Designing an antibody Fv against a DUF6950 protein

This site on a DUF6950 domain-containing protein from Idiomarinaceae mixes basic helical side chains with acidic and aromatic loop residues. The chemical problem is to cover that surface while replacing the hydrogen bonds its polar groups make with water.

Target sequence: MRLKNWPTNLIKLLQQRRDQPFEWGVNDCCLFAADAYQAIHGIDLADEFRGHYSTKIGAYRALKRHGYNDVADVLGTKLGQPKAAVMPERGDLLLVDNHGHQTAGVYCNGAWVVGEFRLLQVPFSWVQTAWSTK

Starting Fv: VH: QVQLQQSGSELVRPGASVKLSCKASGYTFTKFLMHWVKQRPGQGLEWIGTINPRNGRTYYDEKFKNKATLTVDTSSSTAFMQLSSLTSEDSAVYFCTRYSYYKDTNGFFDYWGQGTLVTVSA VL: QAVVTQESALTTSPGETVTLTCRSSTGAVTEDNDVNWVQEKPDHFFTGLIGDTSYRIPGVPARFSGSLIGHKAALTITGAQTEDESVYFCALYLNKVWVFGGGTKLTVL

Here is the predicted structure of the unmutated complex.
């Protein structure tokens, strides 16, 4: 069940992260998506990973040692069936294809992912899948 | 201190089922995967499968997919393996083992249960 | 179906360095195979020694080390002791499943 003031919480998160650089295990696309879910529901979807990796290879190993194949597997396991149509709504968590690499994102008046130096809005054509957080 | 305490020996008839238990203590049960391994005399060790205690997800070696069913009870920090349609080929010692990690490592089997002997005889 | 092969038996003496090897039928052993080494003492007393190819699990004596040598995984015991007499298994992560070797019986005389 969404928190009463979840839209404000989500917008505040995006504002706070706008200029924050990418850092594995601190501010990466998966943790950003989890932080968005926490802003909406008060639940940390990434609690089993948070604080347990600090590098790119460590992030991959964190998924593997918890029995997940990839980011899509984590999102599907935690959020269930994705939306049938690629019609994202505010608060949806996203699977994004970034030059052949899958990553997580958040929809809030655009599709947002963590870029190298700041939060980036990506083209809608990069969004492969959306999960409702309702 | 980490400990995996397994249930006692089982003597069962062909065609029956048996449910083995593995009670974990000394760590947060839901933090690490639990794996199950079969040891028959002269065959070494065979990996059966794994369960994620946080969410109950399982993954099995293909040859055990219709033989073993892994479950957990998080309130008692206990993992279970049910073996069905038992035959003489299922007579073995069965182990649970914790799949741990450190920092950015891949996972590893650090602690093992003492084993449960299952004997299938007519 | 992958087969992991170890020496069936090795003999060493206290103070000597001995190396156990672990080979895969599917090809060279690499860092992607998450090499594990496990010690079995009587009766069915298993403990983990090495994970992720070379990571010594806490509490394991420093004389145990893991590495990749050529196309095989290796467990090296530098300065073997009489209590190291055990059966040693390697395990490899191959195609999303774990495969154990047949075990090496190490005798320390």
């Amino acid at each position: 069940m969404r928190l009463k003031n979840w839209p404000t919480n989500l917008i505040k998160l995006l504002q706070q992260r706008r200029d924050q650089p990418f850092e594995w295990g601190v501010n990466d696309c998966c943790l950003f998506a989890a932080d968005a879910y926490q802003a909406i529901h008060g639940i940390d979807l990434a609690d089993e990973f948070r604080g347990h990796y600090s590098t790119k290879i460590g992030a991959y190993r964190a998924l593997k040692r918890h029995g997940y194949n990839d980011v899509a597997d984590v999102l599907g396991t935690k959020l269930g069936q994705p939306k049938a149509a690629v019609m994202p709504e505010r608060g949806d968590l996203l699977l994004v294809d970034n030059h052949g690499h899958q990553t997580a994102g958040v929809y809030c008046n655009g599709a947002w992912v963590v870029g190298e130096f700041r939060l980036l809005q990506v083209p809608f054509s990069w969004v492969q899948t959306a999960w409702s957080t309702k | 201190q980490v400990q995996l305490q397994q249930s006692g020996s089982e003597l069962v008839r062909p065609g029956a089922s048996v449910k083995l238990s593995c009670k974990a203590s000394g760590y947060t049960f839901t933090k690490f995967l639990m794996h199950w391994v079969k040891q028959r005399p002269g065959q070494g060790l065979e990996w059966i499968g794994t369960i994620n205690p946080r969410n109950g997800r399982t993954y099995y070696d293909e040859k055990f997919k219709n033989k073993a069913t892994l479950t957990v009870d998080t309130s008692s920090s206990t993992a279970f393996m049910q073996l069905s349609s038992l035959t003489s080929e299922d007579s073995a010692v069965y182990f649970c083992t914790r799949y741990s990690y450190y920092k950015d490592t891949n996972g590893f089997f650090d602690y093992w249960g003492q084993g449960t002997l299952v004997t299938v005889s007519a | 179906q992958a087969v992991v092969t170890q020496e069936s038996a090795l003999t060493t003496s206290p103070g000597e360095t001995v190396t156990l090897t672990c080979r895969s039928s599917t090809g060279a052993v690499t860092e992607d195979n998450d090499v594990n080494w496990v010690q079995e003492k009587p009766d069915h007393f298993f403990t983990g020694l090495i994970g992720d190819t070379s990571y010594r699990i806490p509490g394991v004596p420093a004389r145990f080390s893991g590495s990749l040598i050529g196309h095989k995984a290796a467990l090296t015991i530098t300065g073997a002791q009489t209590e190291d007499e055990s059966v040693y298994f390697c395990a490899l992560y191959l195609n999303k499943v774990w495969v154990f070797g047949g075990g090496t019986k190490l005798t320390v005389l």

All structures and binding effects here are computed by a predictive model, not measured at the bench. Binder residues are labelled heavy or light, and numbering is sequential along each chain. Each round edits the current lead, initially the starting Fv.

1. Within the binder, the heavy T105D edit greatly decreases predicted affinity. Heavy Thr105, in CDR-H3, hydrogen-bonds through its backbone to target Arg65. An aspartate near an arginine might seem attractive, but the variant cannot be placed reliably on the target, so the cause is unclear. Threonine stays.

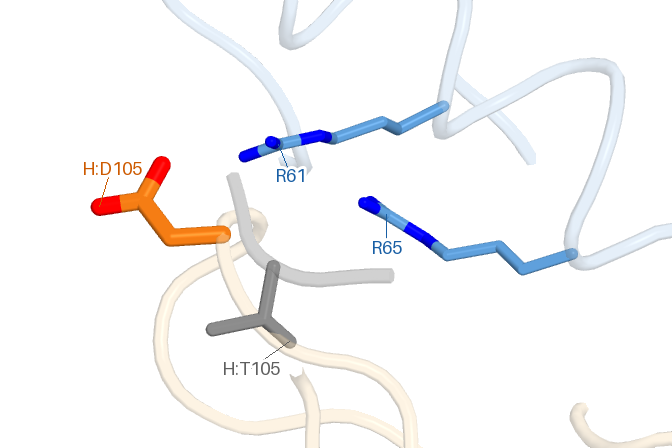
Heavy T105D, overlaid on the earlier pose near target Arg61 and Arg65, with the old side chain gray, the new one orange and target residues blue. Only one of the repeated predictions is pictured each time, with dashes for its possible hydrogen bonds; the text counts only contacts that most of the models share.

2. What heavy N52F produces is much tighter predicted binding. In CDR-H2, the asparagine hydrogen-bonds to the backbone of target His66, whereas phenylalanine rests against both His66 and Glu48. Heavy Arg57 takes over a salt bridge to target Glu48 from heavy Arg54 and gains a bond to the His66 backbone. The ring plausibly adds packing while its neighbour satisfies the polar groups. This variant becomes the current lead.

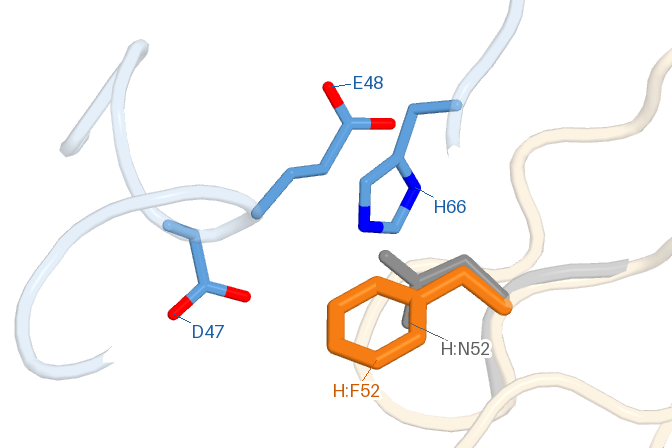
Heavy N52F near target Asp47, Glu48 and His66, with the earlier binder overlaid on the variant's pose.

3. Heavy R54K likely makes a better binder than the current lead, by prediction. The CDR-H2 arginine hydrogen-bonds to the backbone of target Asp47, a residue that lysine only grazes. Meanwhile, heavy Lys103 and Asp104 gain contacts with target His52, and heavy Tyr101 loses its hydrogen bond there. The benefit may therefore be indirect, through how CDR-H3 settles. The current lead now carries heavy N52F+R54K.

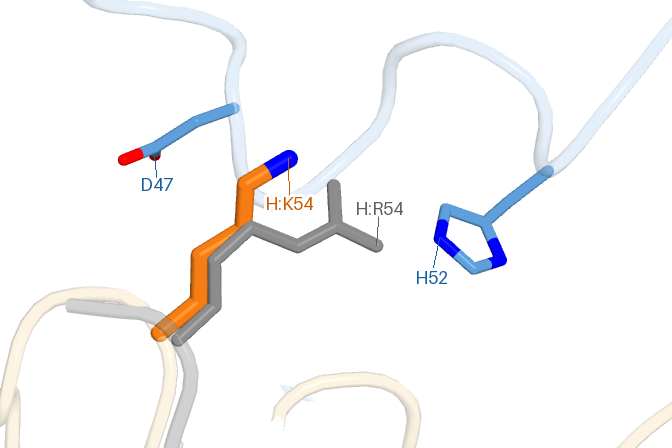
Heavy R54K with target Asp47 and His52.

4. Benchmarked against the current lead, the heavy K103Q variant ranks far lower for predicted binding. The CDR-H3 lysine lies against target His52 and Tyr53; with glutamine, no dependable binding arrangement emerges. A polar amide may suit those rings less well than lysine's long hydrocarbon stem. The edit is dropped.

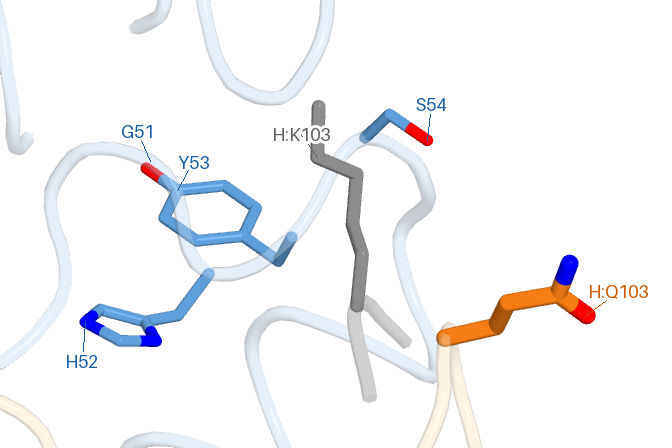
Heavy K103Q, overlaid on the earlier pose beside target Gly51, His52, Tyr53 and Ser54.

5. The thing to know about heavy L33Y is that it weakens the modelled interaction. Like leucine, tyrosine at this CDR-H1 position sits against target Arg65 and His66, and it adds a hydrogen bond to His66. Other bonds form too, but heavy Arg57 and Asp104 lose theirs to the backbones of target His66 and His52, respectively. The larger ring may disturb a close fit, and leucine is kept.

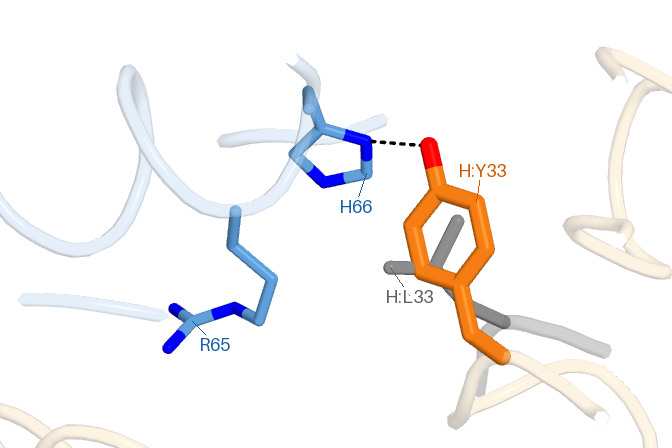
Heavy L33Y with target Arg65 and His66.

6. Within the binder, the light Y93F edit leaves predicted affinity about the same. The CDR-L3 tyrosine leans on target Lys64 and hydrogen-bonds to its backbone. Phenylalanine keeps the packing without the bond, suggesting that the hydroxyl gains little by exchanging water for this partner. The current lead retains tyrosine.

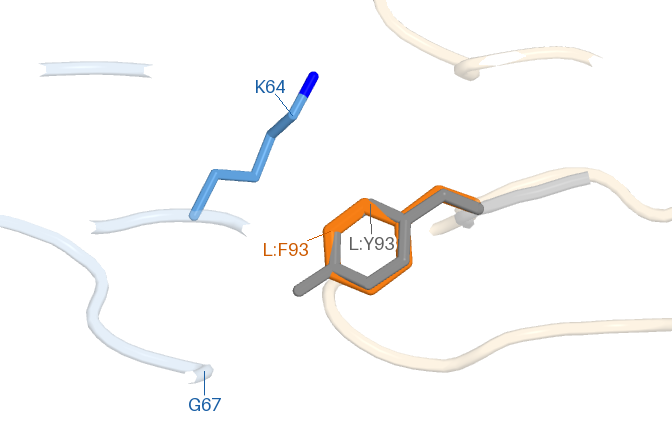
Light Y93F with target Lys64 and Gly67.

7. What heavy F52L produces is much weaker predicted binding. Leucine still touches target His66 but loses the ring's contact with Glu48. Hydrogen bonds from heavy Asn55 to target Glu48 and from heavy Arg57 to the target His66 backbone also disappear, while new polar contacts form elsewhere. Hydrophobicity alone seems insufficient without a broad, flat face. Phenylalanine stays.

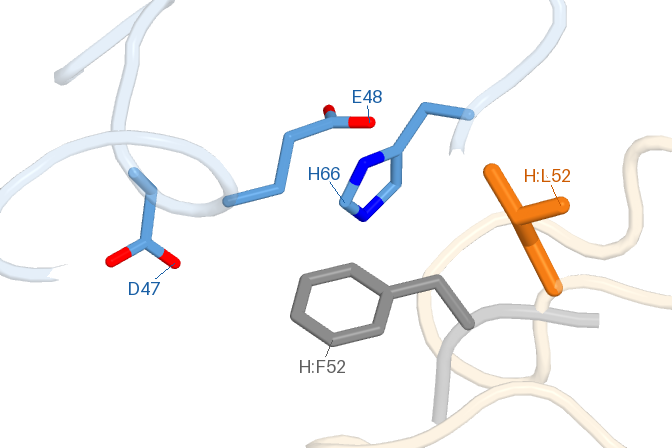
Heavy F52L with target Asp47, Glu48 and His66.

8. Light D34N is expected to make a far poorer binder than the current lead. The CDR-L1 aspartate forms a salt bridge with target Lys64, while asparagine finds no lasting contact. Heavy Leu33 and Lys103 lose packing as well. Because the amide is nearly the same size as the acid, the missing charge is the likely cause. The edit is discarded.

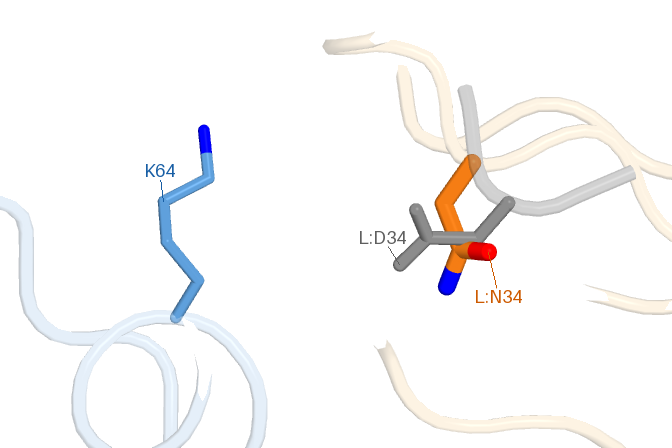
Light D34N with target Lys64.

9. Benchmarked against the current lead, the heavy D104T variant ranks far lower for computed binding. This CDR-H3 aspartate nestles among target Tyr53, Ser54, Thr55 and Gly58, hydrogen-bonding to both the backbones and side chains of Ser54 and Thr55. The threonine variant has no trustworthy placement. A neutral hydroxyl probably cannot replace a carboxylate that accepts several bonds at once, and aspartate remains.

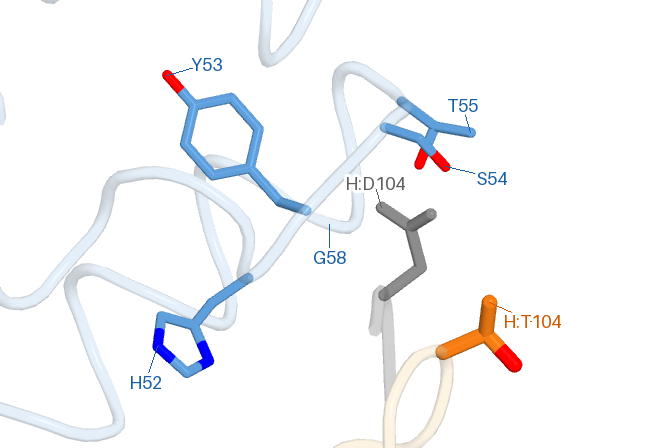
Heavy D104T with target His52, Tyr53, Ser54, Thr55 and Gly58.

10. The thing to know about heavy F52N is that it greatly weakens the predicted interaction. Restoring asparagine recovers its bond to the target His66 backbone but gives up the ring's packing on Glu48 and His66. Heavy Arg57 also loses hydrogen bonds to target His66 and Tyr68. The ring's advantage thus appears to persist alongside heavy Lys54, and it is kept.

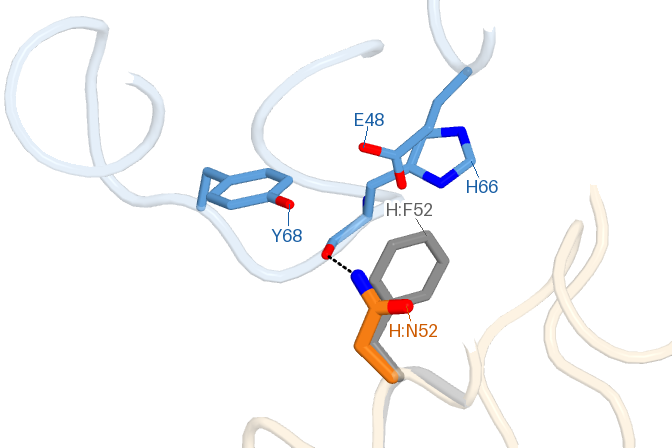
Heavy F52N near target Glu48, His66 and Tyr68, with the earlier binder overlaid on the variant's pose.

11. Within the binder, the heavy R57K edit decreases predicted affinity. The CDR-H2 arginine forms a salt bridge with target Glu48, bonds to the His66 backbone, and both bonds to and rests on Tyr68. Lysine instead sits near the like charge of target Lys78. Arginine's flat guanidinium group probably links partners that a single amine cannot span. The edit is set aside.

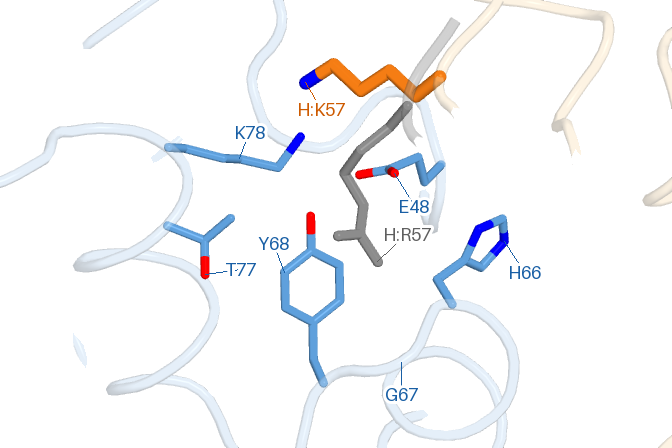
Heavy R57K with target Glu48, His66, Tyr68 and Lys78.

12. What heavy D104S produces is far weaker modelled binding. Aspartate holds a hydrogen-bond network around target Ser54 and Thr55, whereas the serine variant yields no reliable complex. Since serine is unbranched, threonine's branching is unlikely to be the whole explanation for round 9; both variants lack the carboxylate. The current lead is unchanged.

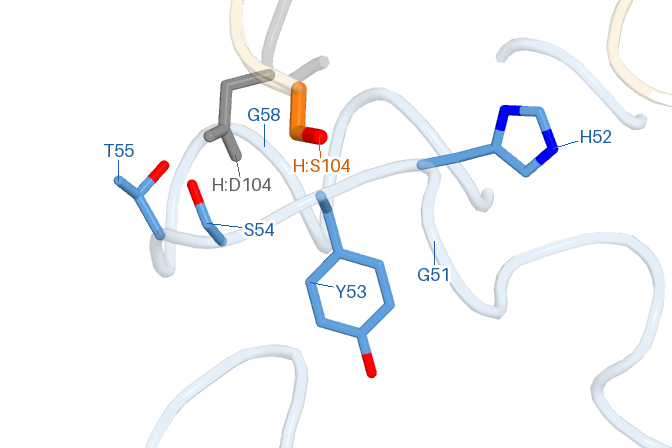
Heavy D104S with target Gly51 through Thr55 and Gly58.

13. Heavy L33V is predicted to make a much poorer binder than the current lead. Leucine reaches target Arg65 and His66, but the shorter valine merely brushes Arg65. Heavy Phe52 and Asn55 also lose contact with target Glu48, despite new polar contacts elsewhere. Together with tyrosine, this suggests a space suited to leucine's size and shape. Leucine stays.

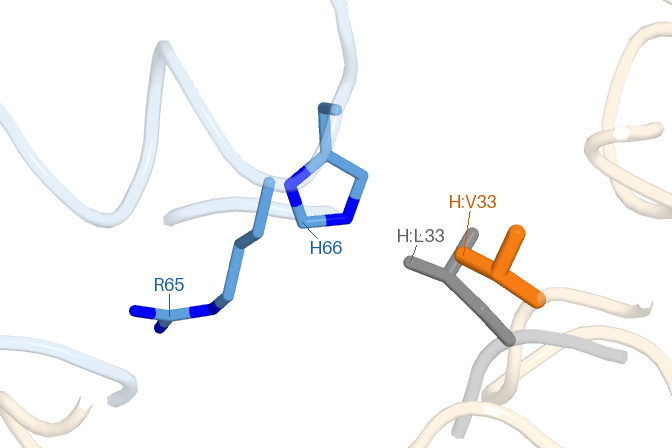
Heavy L33V with target Arg65 and His66.

14. Benchmarked against the current lead, the heavy K103I variant ranks about equally for predicted binding. Isoleucine lies against target His52 and Tyr53 just as lysine does. Set beside glutamine, this implies that hydrocarbon surface matters more here than positive charge. With no clear gain, lysine is retained.

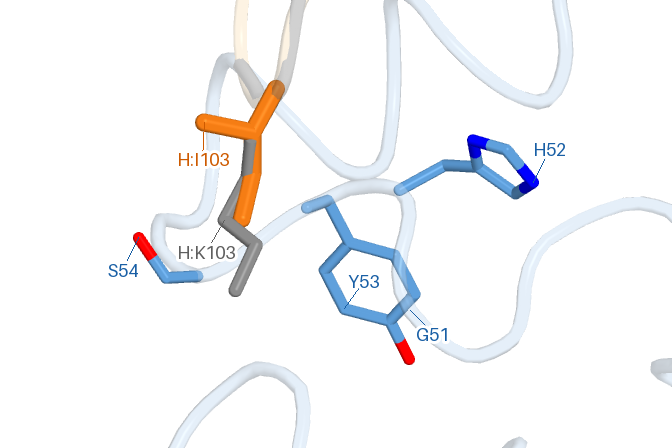
Heavy K103I with target Gly51, His52, Tyr53 and Ser54.

15. The thing to know about light D34E is that it weakens the computed interaction. Glutamate preserves the salt bridge to target Lys64. However, light Lys96 trades packing on target Gly67 and Asn69 for a hydrogen bond to Asn69, and heavy Asp104 loses its backbone bond to target His52. The extra methylene may shift the surrounding fit. Aspartate is kept.

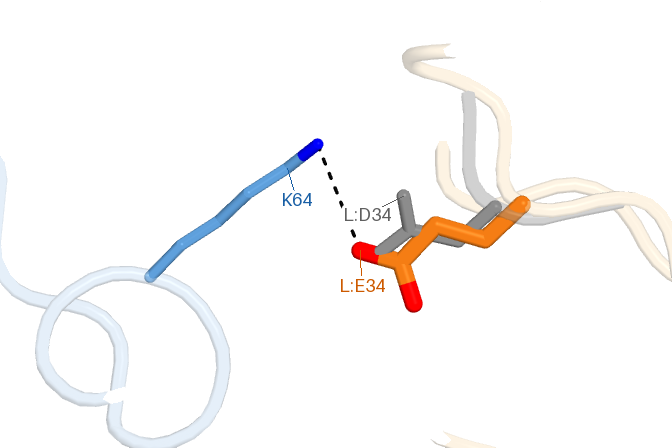
Light D34E with target Lys64.

The best design overall carries heavy N52F+R54K. It is predicted to bind far better than the starting Fv, with moderate confidence in the modelled interface.

Final Fv: VH: QVQLQQSGSELVRPGASVKLSCKASGYTFTKFLMHWVKQRPGQGLEWIGTIFPKNGRTYYDEKFKNKATLTVDTSSSTAFMQLSSLTSEDSAVYFCTRYSYYKDTNGFFDYWGQGTLVTVSA VL: QAVVTQESALTTSPGETVTLTCRSSTGAVTEDNDVNWVQEKPDHFFTGLIGDTSYRIPGVPARFSGSLIGHKAALTITGAQTEDESVYFCALYLNKVWVFGGGTKLTVL

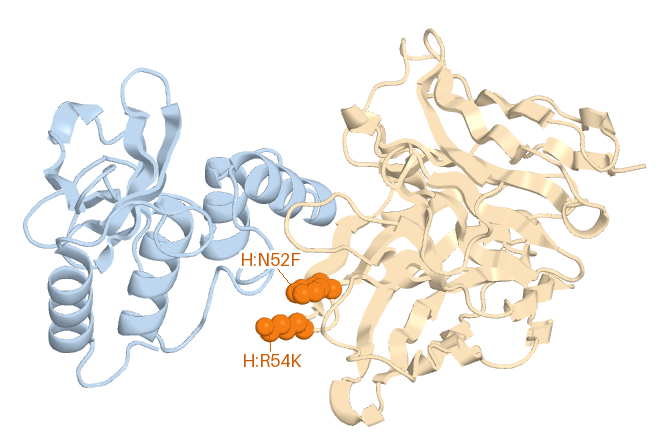
The whole final complex, with the target pale blue, the binder pale orange and the side chains changed by heavy N52F+R54K as orange spheres.

For this target, the predictions favor an aromatic ring at heavy 52 against target Glu48 and His66, with arginine at heavy 57 supplying the polar bonds. They favor leucine at heavy 33 against target Arg65 and His66, aspartate at heavy 104 for target Ser54 and Thr55, and aspartate at light 34 for target Lys64. Lysine is preferred to arginine at heavy 54, though it makes little contact. There is some freedom at heavy 103, where lysine or isoleucine provides hydrocarbon packing, and at light 93, where the ring can do without its hydroxyl.

The predictions argue against neutralizing either aspartate, lengthening the one at light 34, resizing heavy Leu33, removing the ring of heavy Phe52, or replacing heavy Arg57 with lysine. They also disfavor glutamine at heavy 103 and aspartate at heavy 105. At the central positions, shape and reach appear to matter alongside charge, so even a conservative substitution can be costly.